Interviewer: What chemical problem does this site on the bacterial S23 ribosomal protein pose?

Designer: It is a largely helical surface where greasy side chains lie among charged ones, so a binder must cover the former without stranding the latter. The structures and binding effects here are model predictions, and experiments might disagree.

Interviewer: The target is: MEKIRNFRDLEIWKLGKSIVVDVYRATKGFPKEEIYGLVSQMRRAAVSIPSNIAEGFNRKHNAEYRQFLYVALGSCAELETHVEIAHDLAFVMVAQRDELLERLDHESKMLRNLIKRL

The starting nanobody, numbered sequentially rather than by an antibody scheme, is: DVQLVESGGGLVQPGGSLRLSCAASGRTLSNYATGWFRQAPGKEREFVVAIYFGIPSKDAVSLEGRFTISRDNAKNTVYLQINSLRPEDTAVYYCASVELSELLVGDDESEYAYWGQGTLVTVSS

This is the structural model for those sequences.
Amino acid sequence: MEKIRNFRDLEIWKLGKSIVVDVYRATKGFPKEEIYGLVSQMRRAAVSIPSNIAEGFNRKHNAEYRQFLYVALGSCAELETHVEIAHDLAFVMVAQRDELLERLDHESKMLRNLIKRL
Amino acid sequence: DVQLVESGGGLVQPGGSLRLSCAASGRTLSNYATGWFRQAPGKEREFVVAIYFGIPSKDAVSLEGRFTISRDNAKNTVYLQINSLRPEDTAVYYCASVELSELLVGDDESEYAYWGQGTLVTVSS
């Protein structure tokens, strides 16, 4: 893509960053005993998404770029699992779960499409 | 396939306001990025603003907050509110969309698959 000058132009990075914000907001009300449990795990998985996109973009070779995108994709699946568990434990409401899962589904699809184009 | 029809253009005075509409059919816009582009006479088409997941992008043209995008999912329609109109805003305004999963750079017109015919906005006294 000739117009892409840095990872901040990528919509997958922008969506990934918005997912991080949503996760921090959603986990803010979790029980205190989860601070080093599910809260920590969810926030790490969320931050990993845009972080790996940015790191892969800065790699010289497409094979490396693809590898980082696969890591981001794996973090999407991990976070989806955390969101489902958080809902099962009544830490997030069905509306929050559905919104987060929808955004993660789109992020995953965008990542797969970029991987295919490399 | 998505079919897009713009409306709401016309002649307005400087300082006035307009709301443009982009009605979509064929598919719901919930899985699509939808944006507005404009082409002034004798100029290249340029990005105005887009919306994905109900969240507006920032203005690529830096239009000083005068352009606001929104989406009504029930009507499958995207709106562009243009305030404090200036003569340089005179242009044909186009609505465009693409499946969100296919979008890499939101202000790049080459990434948008579906386009309306455009609606003319003329700002003159």

What does the binder mutation L104->G do?

Designer: L104, in CDR3, touches target M1 and L114 and forms a backbone hydrogen bond with E11. The mutant is predicted to bind more weakly, with no reliable pose. Glycine probably gives up hydrophobic contact and loosens the loop.

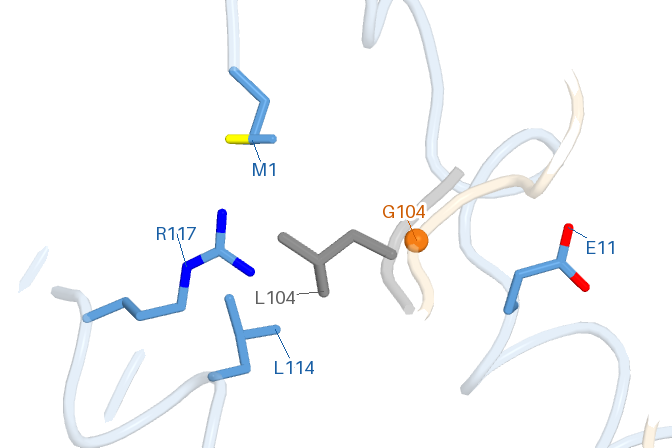
L104->G overlaid on the parent pose near target M1, E11, L114 and R117, with the old side chain gray, the new orange and the target blue. Here and below, any dashes link polar atoms that lie close in one sampled model; a bond that most other predictions lack is treated as absent in the text.

Interviewer: And V105->A?

Designer: V105 rests against target I4. Binding is predicted to be weaker, and the placement is uncertain. Alanine may be too short to reach that surface.

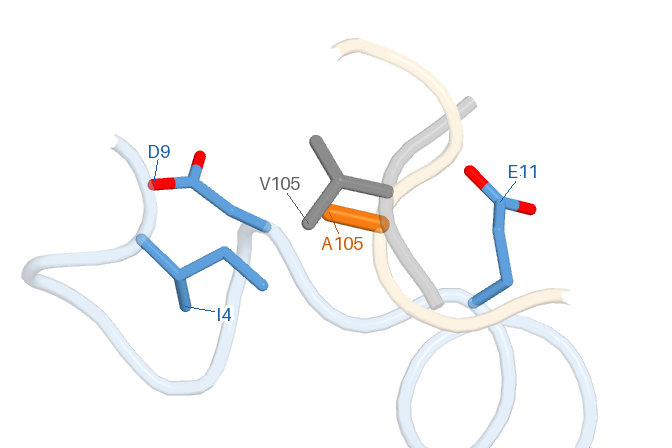
V105->A with target I4, D9 and E11.

Interviewer: What about L104->Y?

Designer: This replaces the same leucine against target M1 and L114, and the mutant is again predicted to bind more weakly. No dependable pose emerges, but with both glycine and tyrosine falling short, leucine's size and shape seem to matter.

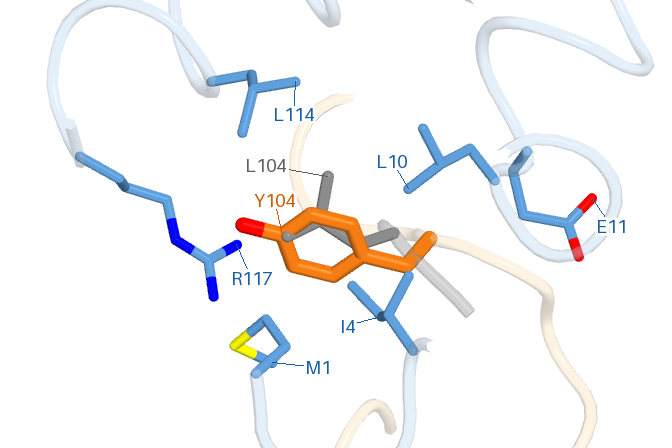
L104->Y overlaid on the parent pose near target M1, L10, E11 and L114.

Interviewer: How does L103->T/V105->I fare?

Designer: L103 lies against target E11, and V105 against I4. The prediction is weaker binding, without a trustworthy pose. Threonine might cover E11's carbon chain less well, but the two effects cannot be separated.

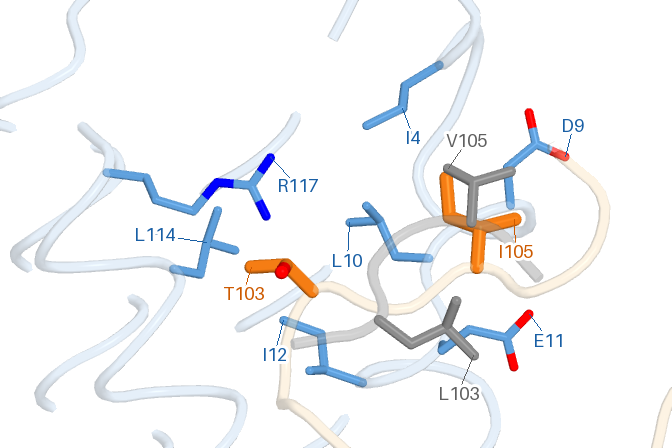
L103->T/V105->I overlaid on the parent pose near target I4, L10 and E11.

Interviewer: And F53->Q/D108->E?

Designer: F53, in CDR2, contacts target L15 and H106, while D108 grazes K3. This pair is expected to bind more weakly, and its position is unresolved. Losing the aromatic ring is a plausible cause, though it is not isolated.

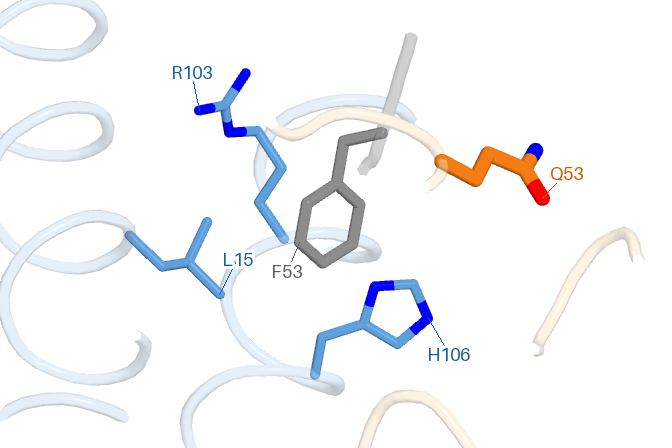
F53->Q with target L15, R103 and H106.

Interviewer: What happens with N31->K/I55->L?

Designer: N31, in CDR1, only brushes target H106, and I55 does the same to target R103. Predicted binding is weaker, with an uncertain pose. Such light contacts do not explain the loss.

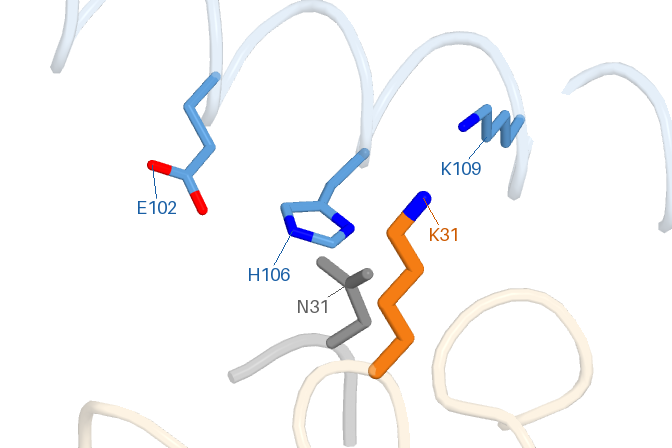
N31->K with target E102, H106 and K109.

Interviewer: What about S101->T?

Designer: S101 touches target K109 and hydrogen-bonds to N113 through both backbone and side chain. The mutant is predicted to bind more weakly and has no reliable placement. The extra methyl may be awkward in this parent's arrangement.

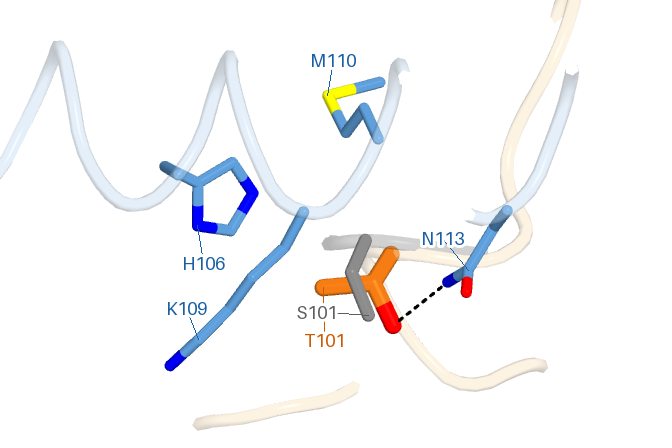
S101->T with target H106, K109, M110 and N113.

Interviewer: And V105->F?

Designer: From valine's contact with target I4, the change gives a mutant predicted to bind more tightly, which becomes the parent sequence. F105 lies against target R5, D9 and L10. Binder D107 gains a salt bridge to R5, while binder G106 loses its backbone hydrogen bond to E11. The broad ring probably covers surface that smaller side chains cannot.

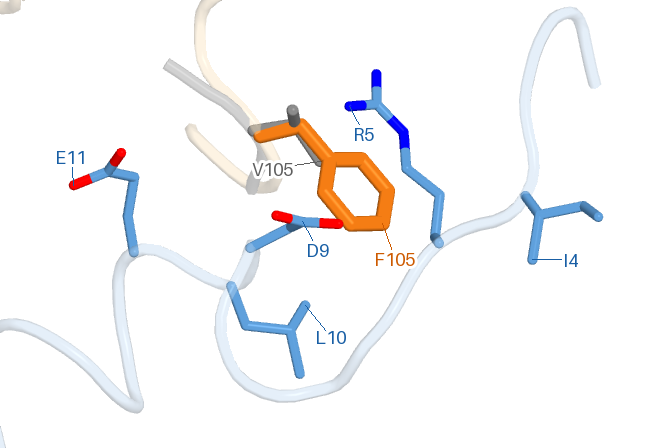
V105->F with target I4, R5, D9, L10 and E11.

Interviewer: What does S101->K/L104->G do?

Designer: S101 hydrogen-bonds to target N113 beside K109, and L104 now touches L114 and R117 while bonding to E11's backbone. The mutant is predicted to bind far more weakly, with no credible pose. Glycine was unfavorable before, and lysine could add repulsion from K109.

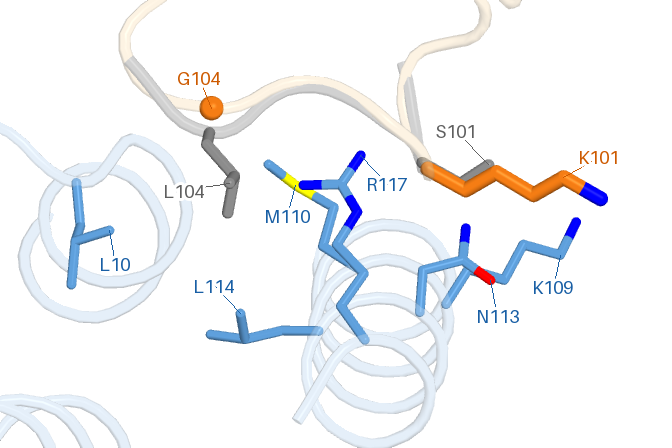
S101->K/L104->G overlaid on the parent pose near target K109, N113, L114 and R117.

Interviewer: How about Y52->F?

Designer: Y52, in CDR2, leans on target E11 and hydrogen-bonds to it. Predicted binding is about the same, so tyrosine stays. F52 keeps the contact without the bond, and binder F53 picks up target M110. The hydroxyl appears dispensable.

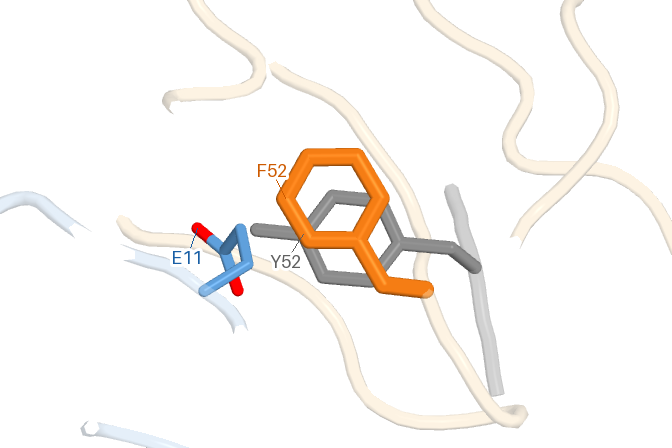
Y52->F with target E11.

Interviewer: And D107->S?

Designer: D107 forms salt bridges with target K3 and R5. The mutant is predicted to bind about as tightly, and the parent sequence stands. Serine only skims R5, but binder G106 regains its backbone bond to E11. That may compensate, or the bridges may be worth little, as is common where water competes.

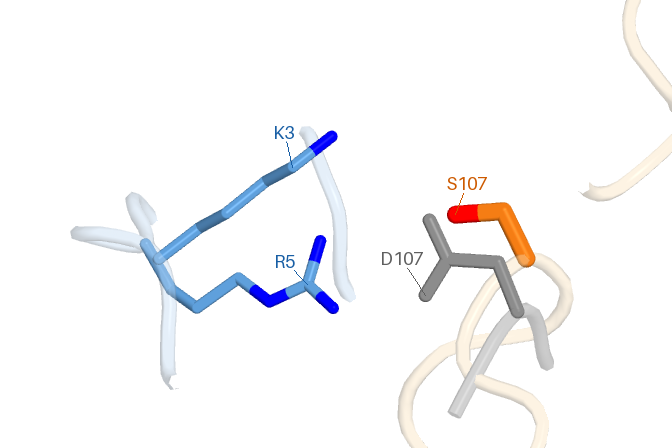
D107->S with target K3 and R5.

Interviewer: What comes of P56->T/L100->Y?

Designer: P56 has no persistent target contact, and L100 now just grazes target H106 and M110. Tighter binding is predicted, and both mutations enter the parent sequence. Y100 settles against those same residues, while T56 stays clear of the target. The ring's better coverage is a likely reason, but replacing proline could also help by relaxing CDR2.

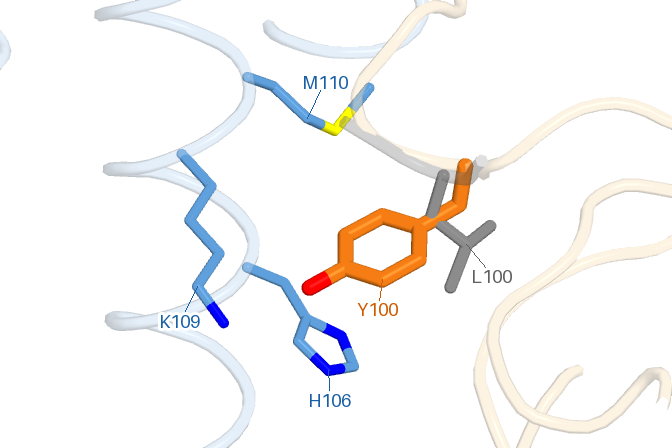
L100->Y with target H106, K109 and M110.

Interviewer: What about Y52->L?

Designer: Y52 still touches and hydrogen-bonds to target E11. This mutant is predicted to bind far more tightly and becomes the parent sequence. L52 keeps the E11 contact. The backbone of binder S57 now hydrogen-bonds to target K14, and binder K58 bonds to D9's backbone, although it sits near the like-charged K14. Binder L104 loses a contact with L10. Since phenylalanine changed little, shedding the ring probably lets CDR2 fit closer.

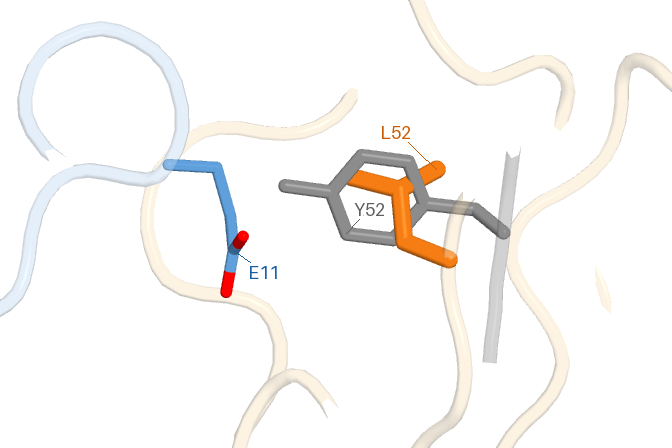
Y52->L with target E11.

Interviewer: And G54->S/G106->R?

Designer: Neither glycine contacts the target consistently. Predicted binding hardly changes, so neither mutation is kept. S54 makes no steady contact, while R106 lies along target E11 with a salt bridge and a backbone hydrogen bond, but approaches the positive K14. Binder F53, S101 and L104 gain contacts with target L15, M110 and L10, respectively. The S57 and K58 bonds disappear, so gains and losses may cancel.

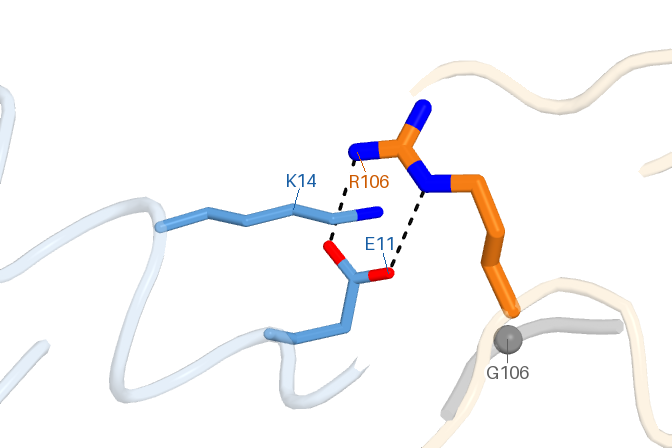
G106->R with target E11 and K14.

Interviewer: How does E99->P/G106->R compare?

Designer: Neither E99 nor G106 has a lasting hold on the target. Again the prediction is for similar binding, and the parent sequence is retained. P99 stays off the interface, R106 engages target E11 near K14 as before, and binder F53 gains L15. The S57 and K58 bonds vanish again, suggesting that arginine competes with CDR2 for this patch.

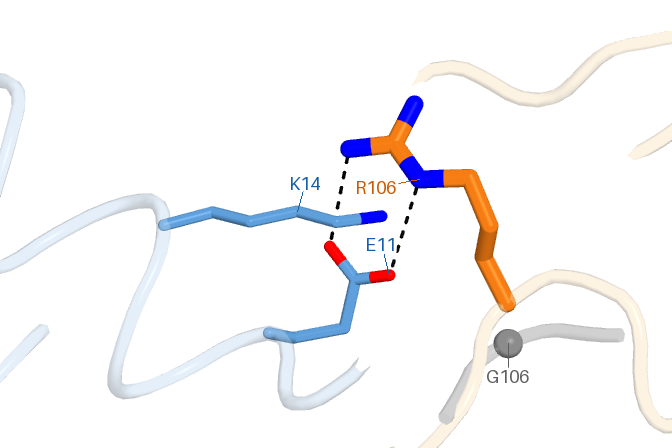
G106->R with target E11 and K14.

Interviewer: What does S101->T do in this parent sequence?

Designer: S101 still holds target N113 by backbone and side chain. The mutant is predicted to bind about equally well, so serine remains. T101 keeps the backbone bond and trades the side-chain bond for contact with K109 and N113. The earlier penalty apparently depends on context, and the interface may now have enough support elsewhere.

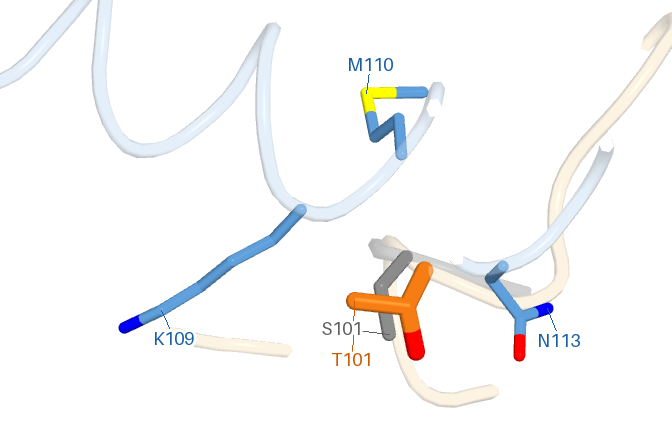
S101->T with target K109, M110 and N113.

Interviewer: Which design comes out best overall?

Designer: The one carrying Y52->L/P56->T/L100->Y/V105->F. It is predicted to bind far more tightly than the start, with a confidently modelled interface.

Its sequence is: DVQLVESGGGLVQPGGSLRLSCAASGRTLSNYATGWFRQAPGKEREFVVAILFGITSKDAVSLEGRFTISRDNAKNTVYLQINSLRPEDTAVYYCASVEYSELLFGDDESEYAYWGQGTLVTVSS

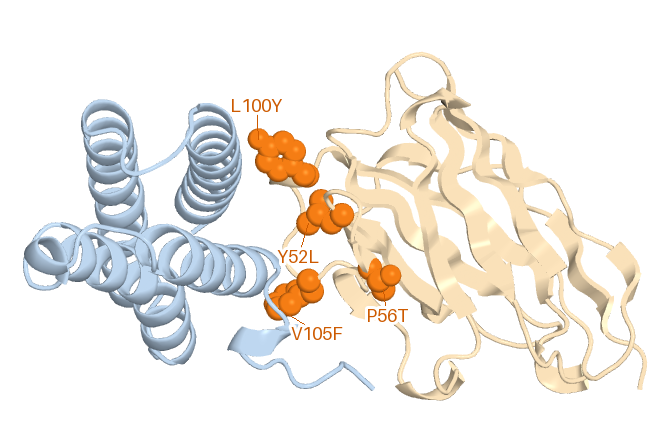
The final complex, with the target pale blue, the binder pale orange and side chains that differ from the start as orange spheres.

Interviewer: So what does this target want from a binder?

Designer: The predictions favor well-fitted nonpolar contacts supported by backbone hydrogen bonds. In CDR3, that means phenylalanine at 105 over target R5, D9, L10 and F57, leucine at 104 against L114 and R117, and a small residue at 101 bonding to N113. In CDR2, it means leucine rather than a ring at 52 beside target E11, with binder S57 and K58 reaching K14 and D9. Y100 and F53 around target H106, and L103 against E11, also look useful, though each is changed only in a pair.

The predictions disfavor glycine or tyrosine at 104 and alanine at 105. Salt bridges from binder positions 106 and 107 bring no clear predicted gain, so shape appears to count for more here than added charge pairs.